# Designing a minibinder for a DUF302 domain-containing protein from Caldilineaceae

Target sequence: MDVASFIEETLLGLAGIPQIVDSMVNVEGPVADGFGFVDDALYLRFYFNERTGTTAFALIQSDERVWGIDCDNRRGWHLHPVDAAQRHEPSDPKTIGEIMGLIAAALEAIVSSAS

Starting binder: NIIEKVLKVLLKLGLLTKDQFEKLKKEFEDADSLTINITKKIIKADEEGKKELKKIEEEAKKNPGMTAVVLADNDDDDDKFYLFFVTITPTRKN

The two are predicted to dock like this:
């Protein structure tokens, strides 16, 4: 997967998540990184490097990671569940579309709990 | 040529018009990076919403790096528009 494909799939996914109202993507060389904002205290952060295959998505609430999924060449895919974000649970490989589904589910859980 | 590839993706997604794509392709031919900012806004599909949309489109013309794009949600609900503000900023290295 290259940076352009990562951006296409990520922007399509973010557009389909109603809680995400602002997005920013920086592109420089082999790297795309950015944010998807829900509100002042809750946002998605993402990173992709096409040279290494490094991929990361994290939900940050009040300056703490409350969910994440990432992949690198040494560890492969692993998950930080919403109820135990400090843990590294091994995960099957995920497409960006599958990751967007996981983000949407995590956001539903977080937003429902905050009320 | 990552910049042109990214601009093509934005065109494919409907976040740029053809005229905007050609203009940005020319303006960004020397850029080393870019930043894309997207803001999503829901606007009622009534007369007040049409006035607001028109004002937003006129304001966007004043900012050459800003695009206002309307993507209607037509899934059996025709009373709302989803408006996407897209700003694309180049960065050059000295």
């Amino acid at each position: 997967m290259d940076v352009a494909s990562f951006i296409e799939e990520t922007l399509l996914g973010l557009a389909g998540i109603p809680q995400i109202v602002d997005s920013m993507v920086n592109v420089e060389g082999p790297v795309a990184d950015g944010f998807g904002f829900v509100d002042d205290a809750l946002y998605l952060r993402f990173y992709f490097n096409e040279r290494t295959g490094t991929t990361a998505f994290a939900l940050i609430q009040s300056d703490e990671r409350v969910w994440g999924i990432d992949c690198d060449n040494r560890r492969g895919w692993h998950l930080h569940p919403v109820d135990a974000a400090q843990r590294h649970e091994p995960s099957d490989p995920k497409t960006i579309g599958e990751i967007m589904g996981l983000i949407a589910a995590a956001l539903e859980a977080i937003v429902s709990s905050a009320s | 040529n990552i910049i042109e590839k990214v601009l093509k993706v934005l065109l494919k997604l409907g976040l740029l018009t053809k005229d905007q794509f050609e203009k940005l392709k020319k303006e960004f031919e020397d850029a080393d990076s870019l930043t894309i900012n997207i803001t999503k806004k829901i606007i009622k599909a009534d007369e007040e919403g049409k006035k607001e949309l028109k004002k937003i489109e006129e304001e966007a013309k004043k900012n050459p790096g800003m695009t206002a794009v309307v993507l209607a949600d037509n899934d059996d609900d025709d009373d709302k528009f989803y408006l996407f503000f897209v700003t694309i900023t180049p960065t050059r290295k000295n």

Every structure and every change in binding described here is a prediction, with no measurement behind it.

## The binder's first strand

Round 1 pairs K5→E with K40→R, and the result is a better predicted binder. Binder K40, on the first strand, hydrogen-bonds to the backbone of target A15, I17 and I20, where a helix gives way to a loop. Arginine instead rests against target P18 and bonds to its backbone, while the main-chain link to V21 survives. Its broad guanidinium group may suit the loop's carbonyl oxygens. Position 5, on the first helix, only grazes the target with either residue, but its share of the gain is unknown. Both mutations enter the baseline, the best design so far.

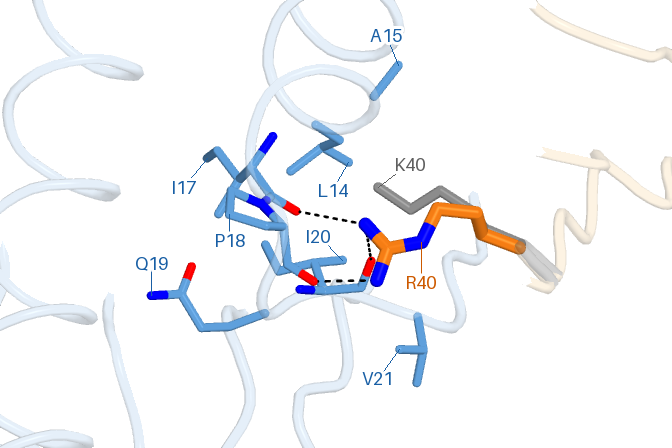
K40→R beside target L14, A15 and I17 through V21, with the old side chain gray, the new one orange and the target blue. Throughout, dashed lines are the polar contacts of just the one model drawn; a bond that most other predictions lack is treated as absent in the text.

Round 2 introduces L34→Y and K93→R, which are computed to be unfavorable together. Binder L34 shares a backbone hydrogen bond with target V27; tyrosine loses it, and binder V6, I36 and T39 lose packing against the target strand. Although R93, in the binder's terminal loop, gains a salt bridge to target E28, the bulky ring may disturb the pairing of the strands. The baseline stands.

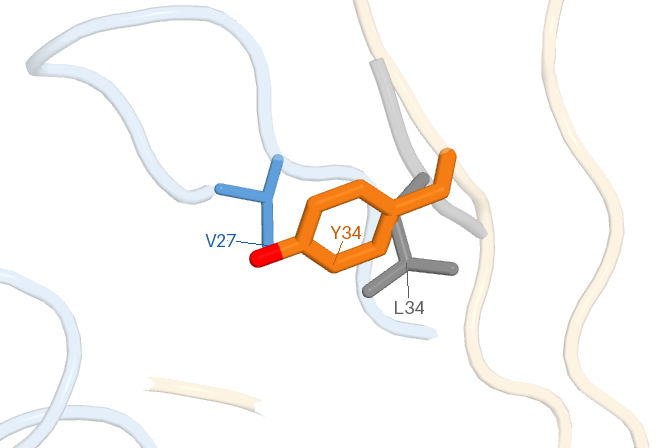
L34→Y next to target V27.

In round 3, S33→G with N37→R is computed to be favorable. Binder N37 only brushes target S23 and M24, whereas arginine forms a salt bridge with D22. Glycine gives up serine's packing against target E28, perhaps relieving crowding at the start of the strand. Binder R40 also gains bonds to the backbone of target L14 and A15, though V6, I36 and T39 lose some packing. Both mutations are kept.

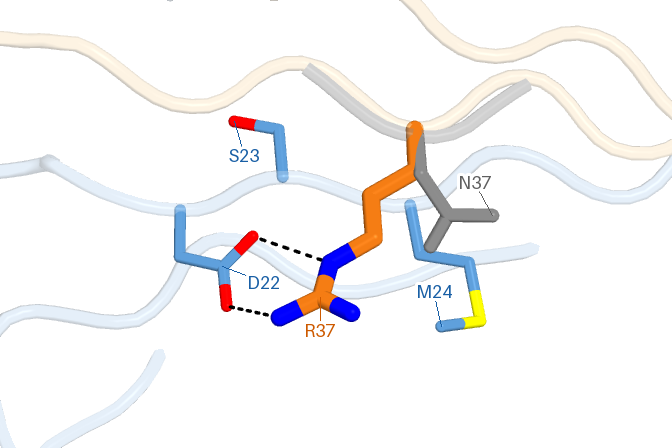
N37→R with target D22, S23 and M24.

Round 4 tests L34→I and D73→Q, leaving predicted binding essentially unchanged. Isoleucine preserves both the backbone bond and the hydrophobic contact with target V27, as is plausible for an aliphatic residue of leucine's size. Binder position 73 lies in a loop and makes no lasting contact in either form. Neither mutation is adopted.

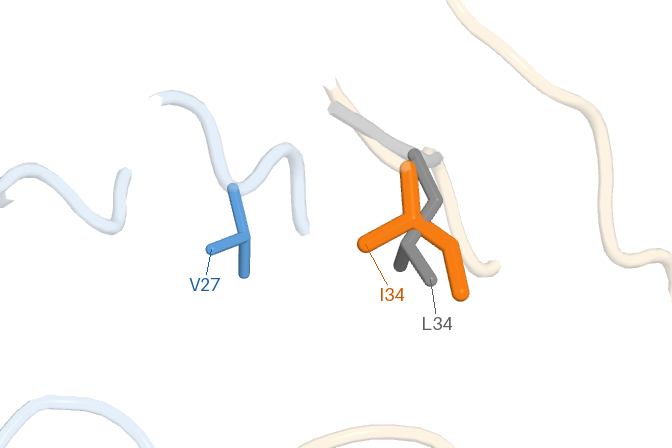
L34→I alongside target V27.

Round 5 combines K12→E with I38→L and is computed to be neutral. Glutamate on the binder's first helix replaces a salt bridge to target E8 with a pair of neighboring negative charges. Leucine keeps the backbone bond to target S23 but shifts its side-chain contact from L11 to A15, and binder I36 takes up contact with L11. Either the salt bridge contributes little or the repacking offsets its loss. The baseline is retained.

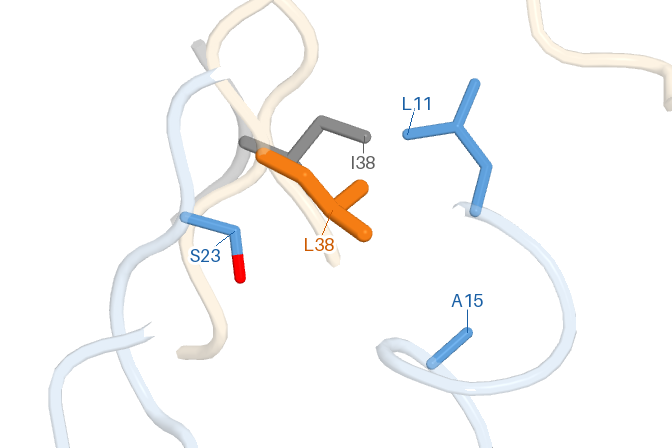
I38→L among target L11, A15 and S23.

## Around target E28

In round 6, D32→S and K93→L make no appreciable difference to predicted binding. Binder D32 lies at the fringe of target V27 to G29, and serine there gains a hydrogen bond to E28. Leucine at 93, being uncharged, gives up lysine's salt bridge to the same glutamate. One polar interaction may simply substitute for the other, and neither mutation is kept.

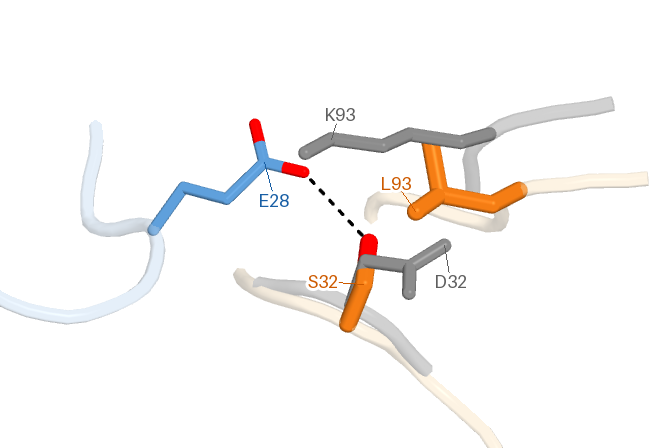
D32→S and K93→L near target E28.

Round 7 brings Q20→D and T91→I, giving a better predicted binder. Position 20, on the binder's second helix, stays out of contact. On its third strand, T91 has no regular partner, while isoleucine lightly meets target N26, V27 and E28. Such faint contacts do not explain the gain, which could also arise within the binder's fold. Both mutations join the baseline.

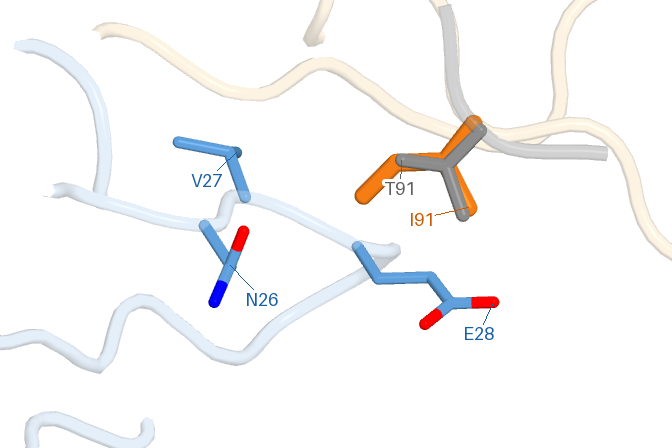
T91→I facing target N26, V27 and E28.

## The helix-to-helix contact

Round 8, V9→P with L13→Y, yields a poorer predicted binder. Binder V9 lies against target A4 and E8, and L13 against E8, L11 and L12. Proline loses A4; tyrosine gains a hydrogen bond to E8 but loses L11. Proline lacks the amide hydrogen a helix needs, and tyrosine may fit this hydrophobic patch less well, so either could be responsible. Both are discarded.

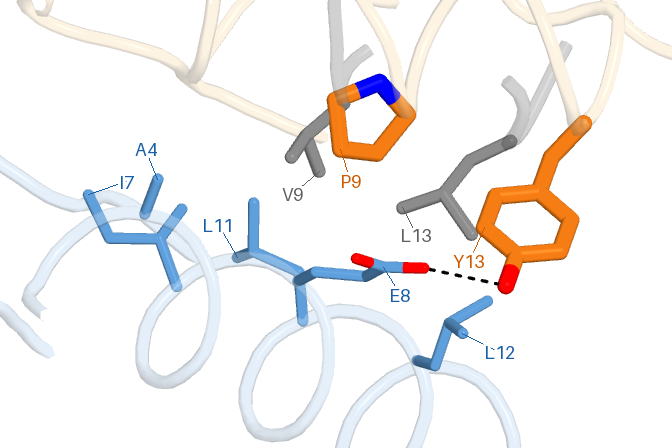
V9→P and L13→Y opposite target A4, I7, E8, L11 and L12.

## The entrance to the binder's first strand

In round 9, E5→M and G33→K are computed to be strongly unfavorable. Methionine settles against target A4 and lysine against E28, both closer contacts than before, but binder K93 loses its salt bridge to E28. That bridge was expendable in round 6, so a likelier inference is that position 33 needs glycine's small size or backbone freedom. The baseline keeps E5 and G33.

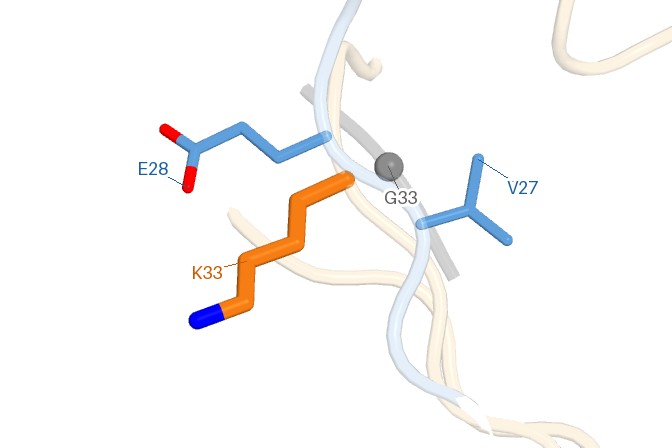
G33→K beside target V27 and E28.

Round 10 makes D20→E and G33→S, producing a much poorer predicted binder. Position 20 still has no target partner. Serine restores the original contact with target E28, while farther away binder R40 loses its bonds to I17 and I20, and binder F84 leaves A15. Both replacements of G33 accompany large losses, which supports a preference for glycine, although neither is tested alone. The pair is dropped.

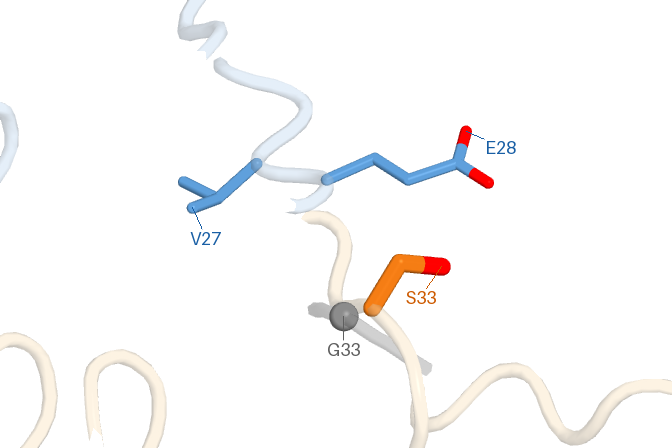
G33→S beside target V27 and E28.

## Along the paired strands and the target's loop

Round 11 couples I38→T with I56→L and is computed to be favorable. Threonine keeps the backbone bond to target S23 but gives up isoleucine's contact with L11. Position 56, on the binder's third helix, has no steady partner, and binder I91 now rests against target E28. Threonine's branched shape suits a strand, but so does isoleucine's, and the contacts offer no clear explanation. Both mutations are carried forward.

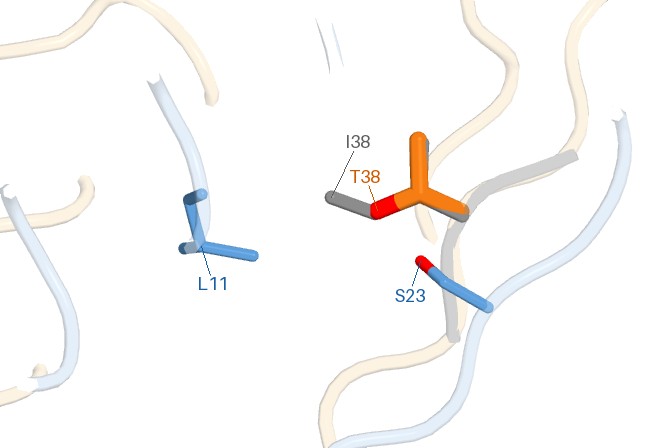
I38→T with target L11 and S23.

With K12→R and T39→N, round 12 gives a poorer predicted binder. Arginine retains the salt bridge to target E8 but loses lysine's close packing there, and asparagine retains threonine's hydrogen bond to target D22. Binder V6 loses contact with target I7, while R37 and T38 gain contacts on the target strand. Asparagine's lower strand propensity is one possible cause. The baseline is unchanged.

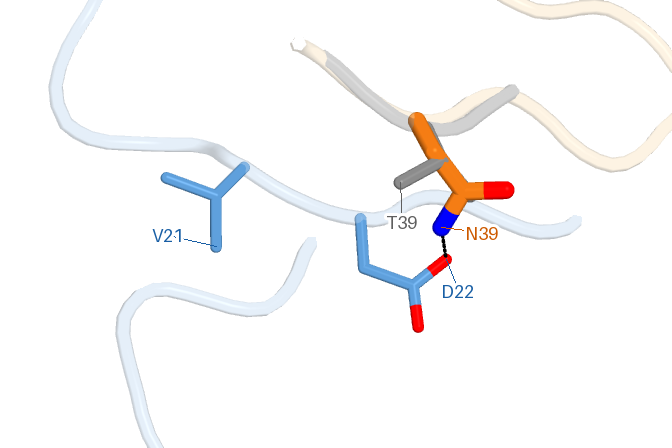
T39→N near target V21 and D22.

Round 13 tries L15→S and F84→Y, a pair computed to be unfavorable. Serine, in a binder loop, loses leucine's slight contact with target L11. On the third strand, F84 lies against target A15, whereas tyrosine hydrogen-bonds to its backbone. Binder R40 meanwhile trades its bonds to target L14 and I17 for one to P18, suggesting that the new hydroxyl intrudes on its site. Neither mutation is retained.

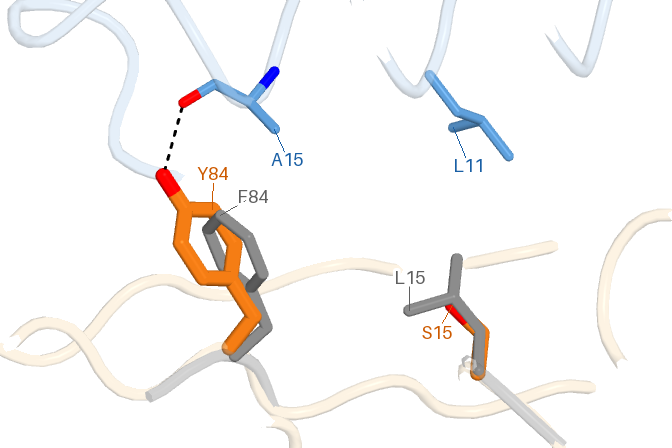
L15→S and F84→Y with target L11 and A15.

In round 14, R37→V and T38→E make a poorer predicted binder. Valine cannot form arginine's salt bridge to target D22 and only skims S23 and M24. Glutamate keeps the backbone bond to S23 and adds a side-chain bond, while binder R40 loses its packing against P18. Removing a positive charge and adding a negative one probably suits this acidic target poorly. The baseline stands.

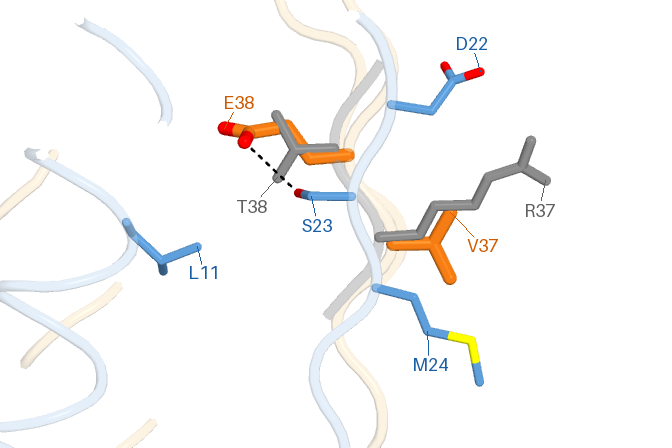
R37→V and T38→E with target L11, D22, S23 and M24.

Round 15 combines F84→Y with K93→P and is computed to be unfavorable. Tyrosine both bonds to and lies against target A15. Proline abandons the salt bridge to target E28, binder I91 loses contact there, and the negatively charged binder D32 moves close to it. Tyrosine appears in both this loss and that of round 13, which casts suspicion on it without isolating it. Both mutations are set aside.

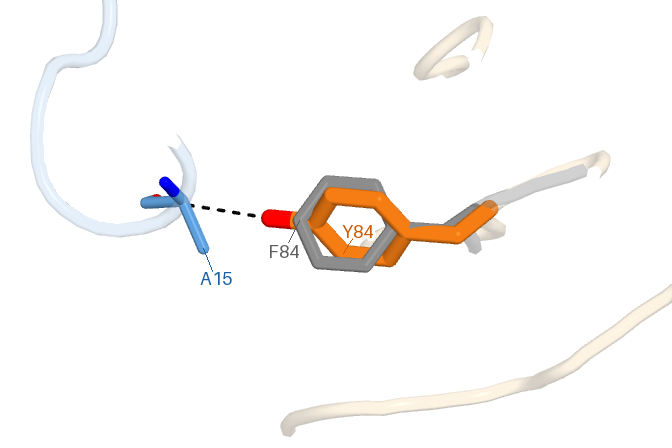
F84→Y against target A15.

Round 16, L34→F with R40→K, is computed to be strongly unfavorable. Phenylalanine keeps leucine's contacts with target V27. Lysine still bonds to the backbone of target A15, I17, I20 and V21, but loses arginine's bond to L14 and rests on A15 in place of P18. Together with round 1, this suggests that arginine fills the site better, although an aromatic residue at 34 also accompanied the loss in round 2. Neither is adopted.

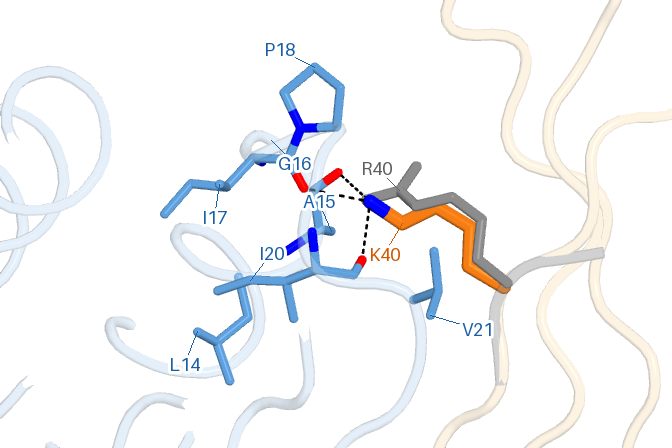
R40→K among target L14 through P18, I20 and V21.

## What the target favors

The best design is the baseline from round 11, carrying K5→E, Q20→D, S33→G, N37→R, I38→T, K40→R, I56→L and T91→I. It is a far better predicted binder than the start, and its interface is modelled with confidence.

Final binder: NIIEEVLKVLLKLGLLTKDDFEKLKKEFEDADGLTIRTTRKIIKADEEGKKELKKLEEEAKKNPGMTAVVLADNDDDDDKFYLFFVTITPIRKN

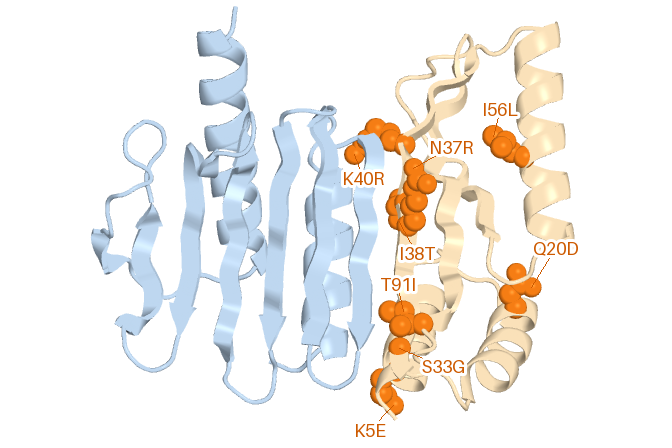
The whole final complex, with the target pale blue, the binder pale orange and side chains that differ from the start as orange spheres.

The predictions favor a binder that pairs with the target's strand, using the backbones of binder positions 34, 36, 38 and 40 to meet target V27, V25, S23 and V21. Along it, they favor glycine at 33, leucine or isoleucine at 34, arginine at 37 for target D22, and threonine at 38 and 39. Arginine at 40 reaches the backbone where the target's helix ends, with phenylalanine at 84 nearby.

Against the target's helix, the favored design presents aliphatic I2, V6, V9 and L13, with K12 facing target E8. Binder I91 and K93 flank target E28. The salt bridges from 12 and 93 appear negotiable, since each is lost in a neutral round.

The predictions disfavor designs with a side chain at binder position 33, an aromatic ring at 34, lysine at 40, tyrosine at 84, proline and tyrosine in the first helix, or valine and glutamate at 37 and 38. Because every round changes a pair of residues, these preferences remain inferences about the individual positions.